# Editing a minibinder against a winged helix-turn-helix regulator

The starting design is a 94-residue helical minibinder that rests its first two helices against a winged helix-turn-helix transcriptional regulator from Bacteroidota.

Target sequence: MKKDSNTCIRVKRDGKQIDRCKAKIEEIRVPISSLARMMSLVSNEVRMKILFLLRQEGRLCVCDLSEILEMKIPAVSQHLRKLKDAELVYFEKEGATIYYHIPSDIKSKLEIIFGLLPEAELV

Starting design: SMTKAERDLGWMALVAILVRRKIAIMRRLLREGRMTLRRARNFRRYVQAVKDYVRENPQFAGDFRGLLREMDELLAEAEAAARRRAAAGLDDDN

Folding the sequences together gives this model.
């Protein structure tokens, strides 16, 4: 018998239920991990605001994003890097300015995400 | 990090969740008599975005076949309800 300081109390152990649940968790291991990772990427408020702005404006530089979001440039850049690594944005340099864009294959996904926002209400 | 297949699977699962939520929202608007012309037009665009996503990801077409059929039927209901509401002089976003 294993001793610990967090011993739980249950009415009875159902070994068949436990084994079935363990098998089910292993069966869904890859899809549930994939879902959790994607949700974590898009559940950040700053990253959602960046995606919303880029979708709306077409492109923006880090300076514009920093000013609009009222965040320091290094903080915005960290979020942009996470979005870029996940292929949700890309950048192009025009002269001395780096502009961020939404890839064309991401646009339908953003419409699906942002289609859950409340529509313009009573104006 | 994640392979392309894992990212694609994560997107598919997220899209399915969001689509089911949107369906629920639209059904509520219909039940409450709040389906406006603007909301029906926005829903038509939303349905098209989901169709575009499925076209771009044909490996998941089977996963969305039933949802797309449901959305097409709901869109027809939404557009009809919105037209009736507008004809009654109630076309606003209350």
């Amino acid at each position: 018998m294993k001793k610990d300081s967090n011993t739980c109390i249950r009415v009875k152990r159902d070994g068949k239920q436990i084994d079935r649940c363990k098998a089910k968790i292993e069966e869904i291991r890859v899809p549930i991990s994939s879902l959790a990772r994607m949700m974590s990427l898009v559940s950040n408020e700053v990253r959602m605001k960046i995606l919303f702005l880029l979708r709306q404006e077409g492109r923006l530089c880090v300076c514009d994003l920093s000013e609009i979001l009222e965040m320091k440039i290094p903080a915005v850049s960290q979020h942009l890097r996470k979005l870029k690594d996940a292929e949700l944005v890309y950048f192009e340099k025009e002269g001395a300015t780096i502009y961020y864009h939404i890839p064309s294959d991401i646009k339908s996904k953003l419409e699906i995400i942002f289609g859950l926002l409340p529509e313009a209400e009573l104006v | 990090s994640m392979t392309k297949a894992e990212r694609d699977l994560g997107w598919m699962a997220l899209v399915a969740i969001l689509v089911r939520r949107k369906i629920a929202i639209m059904r509520r608007l219909l039940r409450e008599g709040r389906m406006t012309l603007r909301r029906a037009r926005n829903f038509r665009r939303y349905v098209q975005a989901v169709k575009d996503y499925v076209r771009e990801n044909p490996q998941f077409a089977g996963d969305f076949r039933g949802l797309l059929r449901e959305m097409d039927e709901l869109l027809a209901e939404a557009e009809a309800a919105a037209r009736r509401r507008a004809a009654a002089g109630l076309d606003d976003d209350n």

Binder helix 1 lies across two helical stretches of the target, around L35 and I112, while helix 2 follows the target from S108 to E119. All structures and changes in binding are computed predictions, with no measurement to confirm them. Each round edits the template, meaning the best design so far.

## Round 1: W11Y + A49Y

In helix 1, W11 sits among target M38, L88, K109 and I113, while A49 in helix 2 grazes target S108, E111 and I112. Making both tyrosine is predicted to be very harmful, and the template stays. The model cannot place this binder reliably. A smaller ring may underfill the site at 11, or added bulk may crowd position 49.

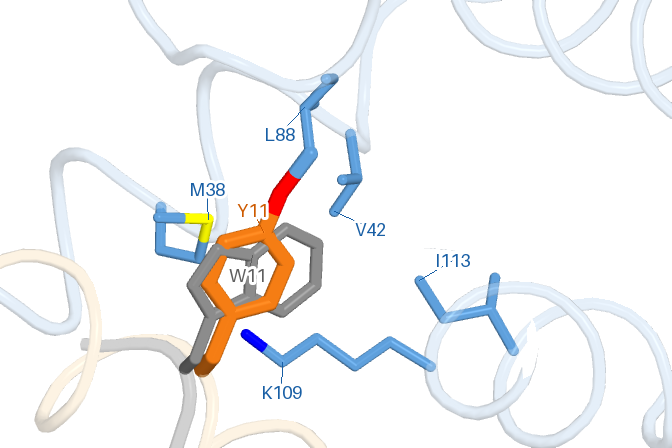
W11Y is shown with target M38, V42, L88, K109 and I113, with the old side chain gray, the new one orange and target residues blue. These views use one predicted model apiece and draw its polar contacts as dashes; the description keeps to bonds found in a majority of the models.

## Round 2: R39K

R39 in helix 2, which only brushes target E121, becomes lysine. The edit is predicted to be harmless but brings no gain and is not kept. K39 brushes target E119 instead, and probably changes little because it preserves the charge at a peripheral site.

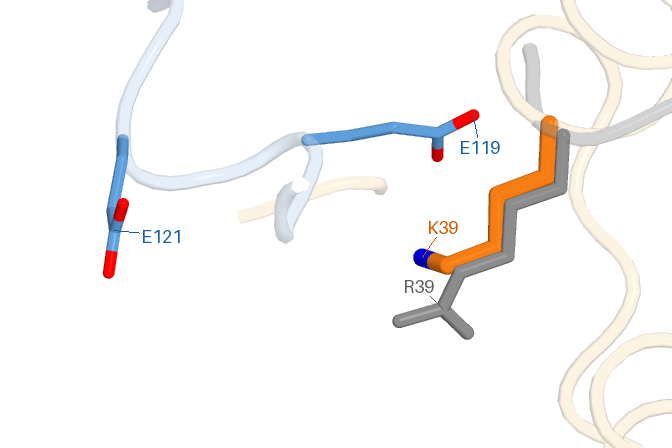
R39K is shown beside target E119 and E121.

## Round 3: M2F + N42F

Phenylalanine replaces both M2, a loop residue lying against target R37, and N42, which has no lasting contact from helix 2. The pair is expected to enhance affinity and enters the template.

F2 covers target R37 and M38, and F42 reaches target E119 and L122. Target R37 also gains a hydrogen bond from the backbone of binder S1 and a salt bridge with binder E6, while binder R7 meets target M38. The rings plausibly bury more surface at both ends of the interface, though neither is tested alone.

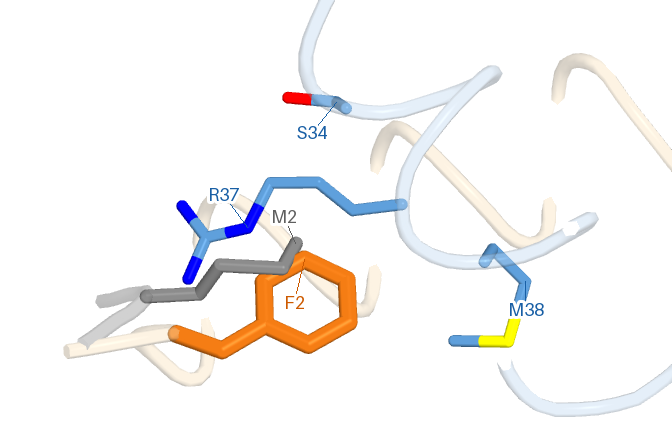
M2F is shown with target S34, R37 and M38.

## Round 4: E73R

This edit reverses a charge in helix 3, where E73 has no stable partner on the target. The variant is inferior by the score and is dropped. R73 finds no partner either, while binder R38 and F42 lose packing against target E119 and L122, respectively. The contacts do not explain this distant effect.

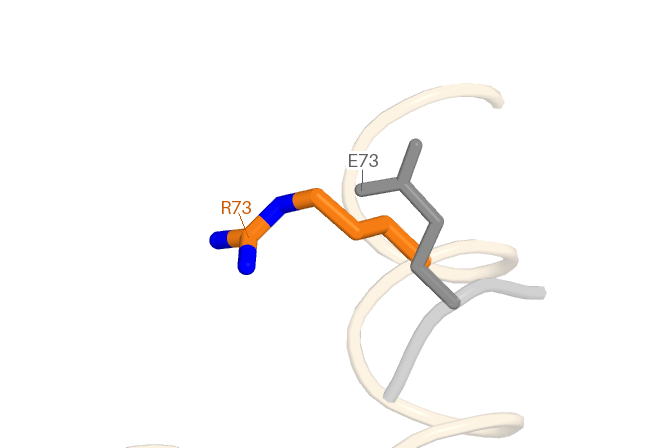
E73R is shown with no target residue near enough to draw.

## Round 5: A13D + F42N + Y46H

In the template, A13 contacts target L35, F42 meets target E119 and L122, and Y46 lies against target I112 and G115, hydrogen-bonding to the former's backbone. With all three edited, the design is far less likely to bind, by the model, and is discarded.

H46 retains the tyrosine's contacts, but N42 only skims target E119, and binder R7 and L9 lose some contacts. D13 puts a charge against hydrophobic target L35, which may compound the loss of the ring at 42.

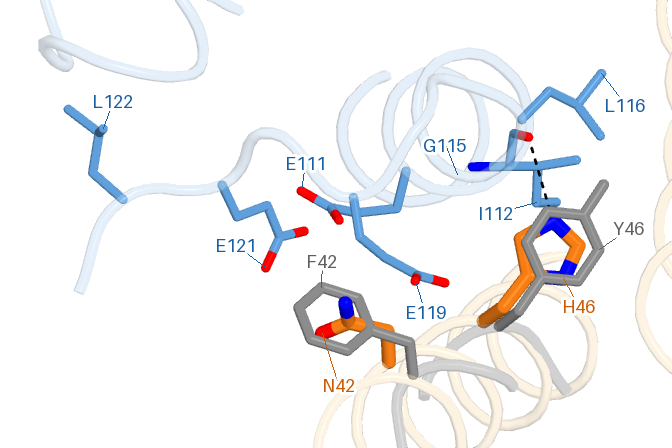
Y46H and F42N appear with target E111, I112, G115, L116, E119, E121 and L122.

## Round 6: A13Y + V15Y + E56L

Tyrosines replace A13 and V15, which touch target L35 and I112, and leucine replaces E56, which hydrogen-bonds to target S108. This is expected to reduce affinity sharply, so the template stands. No dependable complex emerges. Two large rings may overcrowd helix 1, and leucine's side chain cannot hydrogen-bond.

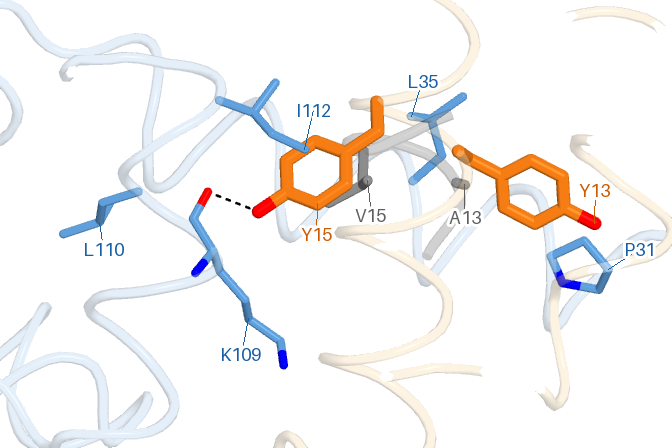
A13Y and V15Y appear with target P31, L35, K109, L110 and I112.

## Round 7: S1G + R38G + Y53M

Before these edits, the backbone of S1 hydrogen-bonds to target R37, R38 bonds to the backbone of target E119, and Y53 leans on target K109 and I112. By the score the variant is far inferior, and it is set aside. Its placement is uncertain. Glycine may loosen helix 2, and methionine lacks the flat ring that covered the target.

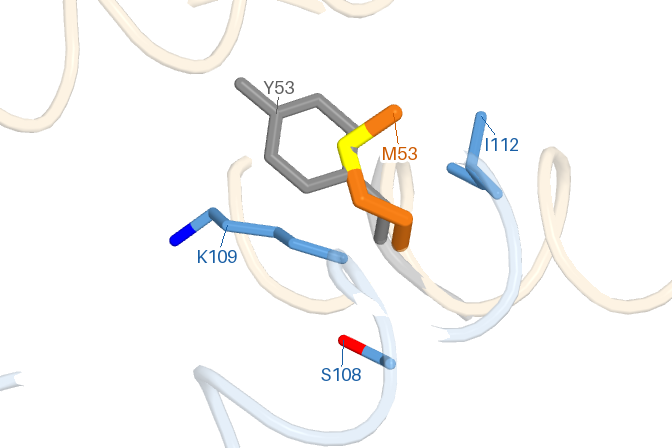
Y53M is shown with target S108, K109 and I112.

## Round 8: L9F + K22V + R38K

L9 nestles against target V30, P31 and S34, while K22 and R38 hydrogen-bond to the target backbone at G115 and E119. Editing the three is predicted to be very harmful, and none is kept.

F9 no longer reaches target V30, and both hydrogen bonds disappear, perhaps because the shorter side chains cannot span the gap. New packing by binder W11, F43 and Y46 apparently does not compensate.

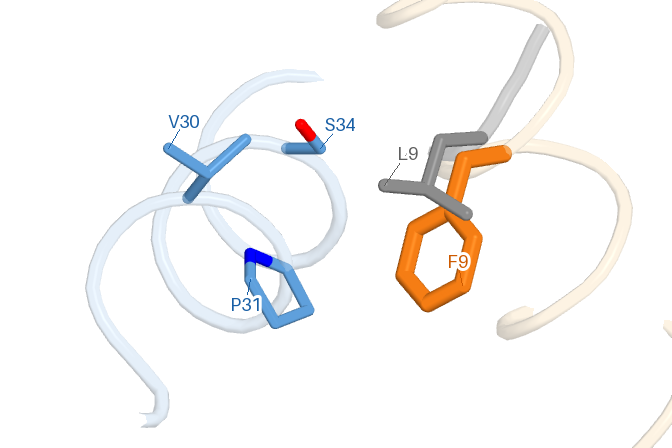
L9F is shown with target V30, P31 and S34.

## Round 9: L14V

L14, in light contact with target L35, M38, M39 and V42, shrinks to valine. The edit is expected to reduce affinity and is left behind. V14 settles against target M38, but binder R38 loses packing with target E119. Valine's shorter reach and weaker preference for helices may be responsible.

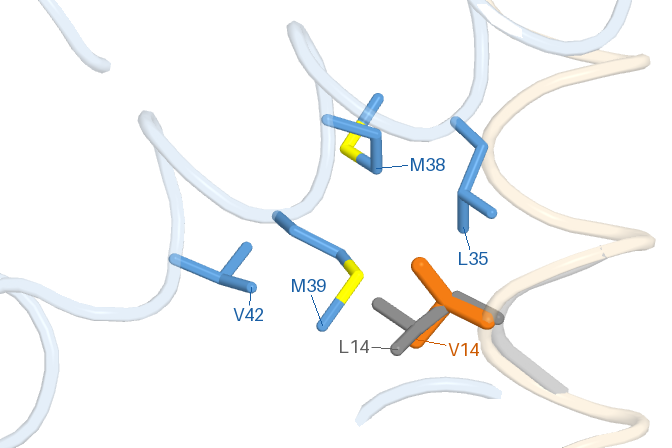
L14V is shown with target L35, M38, M39 and V42.

## Round 10: W11Q + L18I + E56H

These edits alter W11 in its site around target M38 and L88, L18 against target I112, I113 and L116, and E56 at target S108. The model rates binding much less likely, and the template is unchanged. It finds no convincing arrangement. Polar glutamine in a largely hydrophobic site is a plausible cause, although the other edits may contribute.

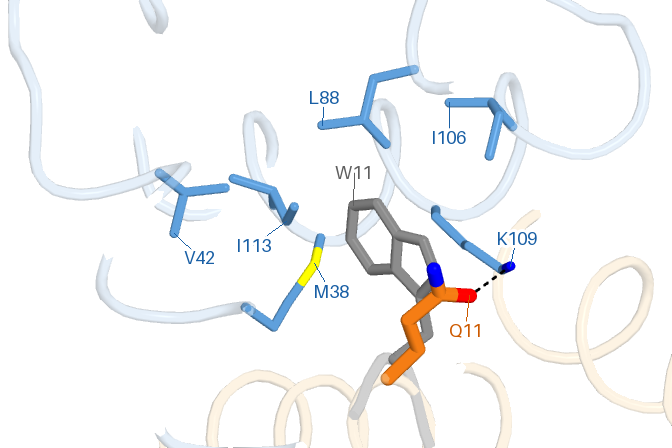
W11Q appears with target M38, V42, L88, I106, K109 and I113.

## Round 11: R39Q

Glutamine removes the charge of R39, here just in reach of target E119. The predicted effect is harmless, with no advantage, so arginine stays. Q39 makes no persistent contact, suggesting that this template depends little on the position.

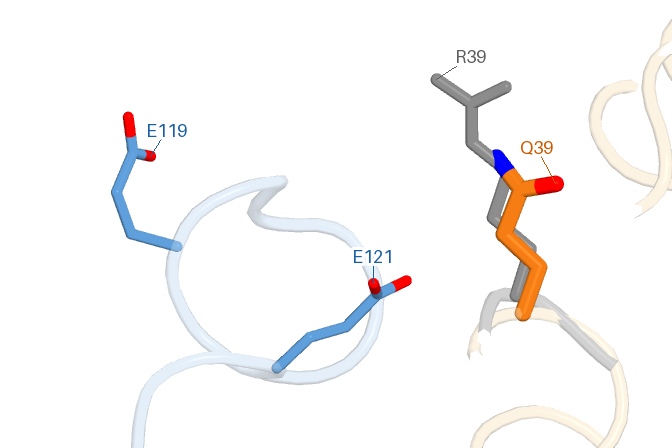
R39Q is shown beside target E119 and E121.

## Round 12: A13V + D52K

A13, next to target L35, becomes valine, and D52, which grazes target S108, becomes lysine. The pair is inferior by the score and is not adopted. V13 still meets target L35 and K52 rests on target S108, but binder I17 loses target L35 and binder R38 loses its hydrogen bond. Valine's branching close to the backbone might shift the fit, though the lysine could also matter.

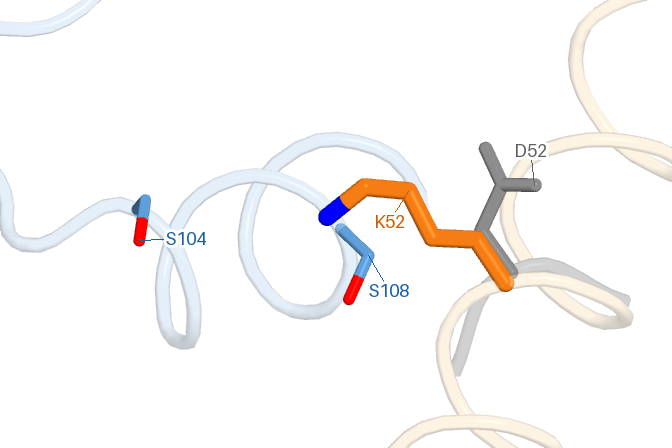
D52K is shown with target S104 and S108.

## Round 13: A13L + V19A + Y53H

In the template, A13 touches target L35, V19 skims target I112, and Y53 covers target K109 and I112. Together the edits are predicted to be helpful, and all three carry forward.

L13 spans target P31 and L35, while H53 keeps the old packing and adds a hydrogen bond to target K109. A19 has no lasting contact, and binder W11 now reaches target V42. Fuller hydrophobic packing and the new bond could each contribute.

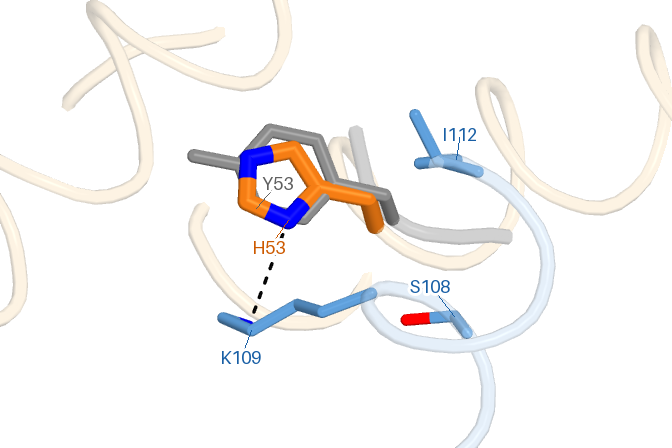
Y53H is shown with target S108, K109 and I112.

## Round 14: L9S + V50T

Hydroxyl-bearing residues replace L9, beside target V30, P31 and S34, and V50, beside target I112. Affinity is expected to be greatly reduced, and the template holds. The binder has no well-defined position, possibly because two nonpolar patches lose their hydrophobic partners at once.

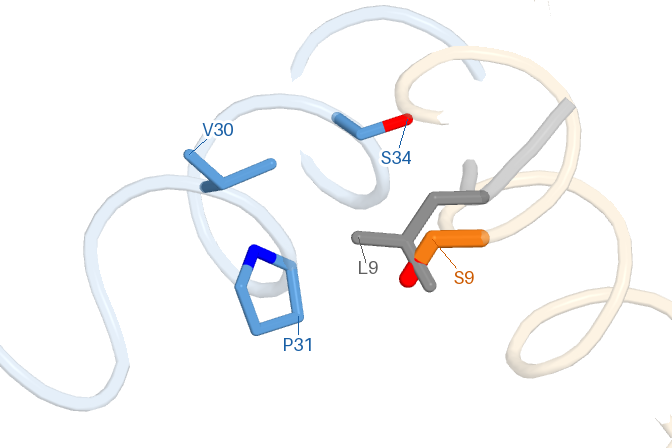
L9S is shown with target V30, P31 and S34.

## Round 15: R21L

R21 in helix 1, now in only glancing contact with target L116, becomes leucine. The result is superior by the score and becomes the template. L21 sits against target L116, so a nonpolar side chain probably suits this hydrophobic spot better than a flexible, charged one.

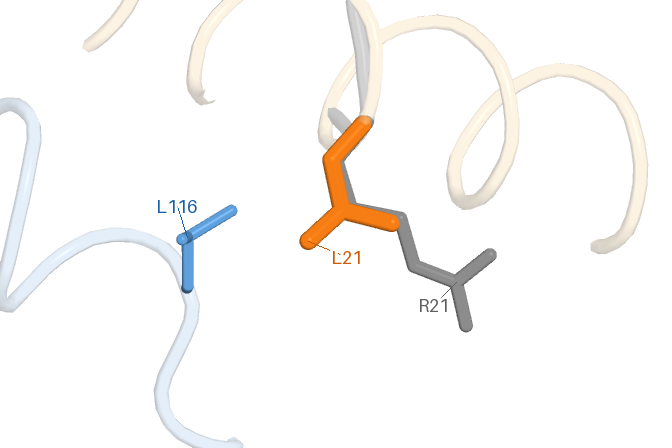
R21L is shown beside target L116.

## Round 16: E6I + R39Q

Both edits remove charges: E6 forms a salt bridge with target R37, and R39 now forms one with target E119. The change is predicted to be very harmful and is rejected. No reliable complex is modelled. Round 11 points suspicion at E6I, but R39 had no salt bridge then, so either loss may matter.

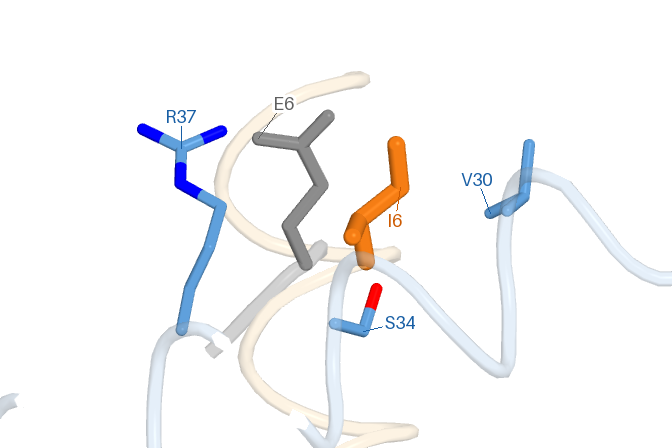
E6I, with the variant laid onto the earlier design's pose, appears with target V30, S34 and R37.

## Round 17: L18Q + R39F + E56R

L18 lies against target I112, I113 and L116, R39 pairs with target E119, and E56 hydrogen-bonds to target S108. Replacing them makes binding far less likely, by the model, and the template remains. The binder's placement is unresolved. Burying polar glutamine is probably costly, and the other edits may disrupt polar contacts at the rim.

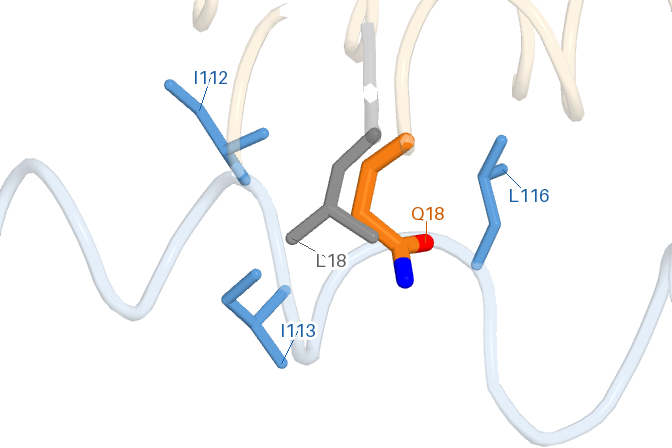
L18Q is shown with target I112, I113 and L116.

## Final design: M2F + A13L + V19A + R21L + N42F + Y53H

The best design comes from round 15. It is far superior to the start by the score, and its interface is predicted with confidence.

Final sequence: SFTKAERDLGWMLLVAILARLKIAIMRRLLREGRMTLRRARFFRRYVQAVKDHVRENPQFAGDFRGLLREMDELLAEAEAAARRRAAAGLDDDN

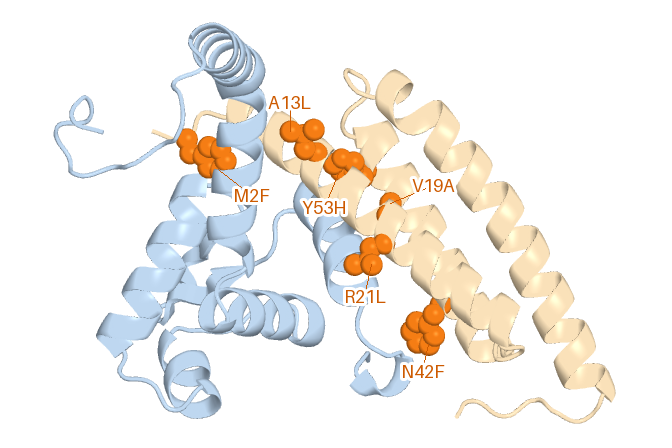
The final complex shows the target in pale blue and the binder in pale orange, with side chains that differ from the start as orange spheres.

## What this target wants from a binder

The predictions favor a hydrophobic face on binder helix 1. L9, L13 and I17 cover the target from V30 to L35, the large ring of W11 sits among target M38, V42, L88 and I113, and V15, L18 and L21 follow the target from I112 to L116. Leucine is preferred to valine at 14 and to arginine at 21. Helix 2 adds Y46 and V50 against target I112.

At the edges, the favored design has aromatic F2 and F42, salt bridges from E6, R7 and R39 to target R37, E87 and E119, and hydrogen bonds from binder K22, R38, Y46, H53 and E56. Position 39 tolerates lysine or glutamine in earlier templates.

The predictions argue against polar residues at binder positions 9, 11, 13, 18 and 50, bulky rings at 9, 13, 15 and 49, and removing the polar contacts of E6, K22 and R38. These cautions come from combined edits, so each is tentative for any single position.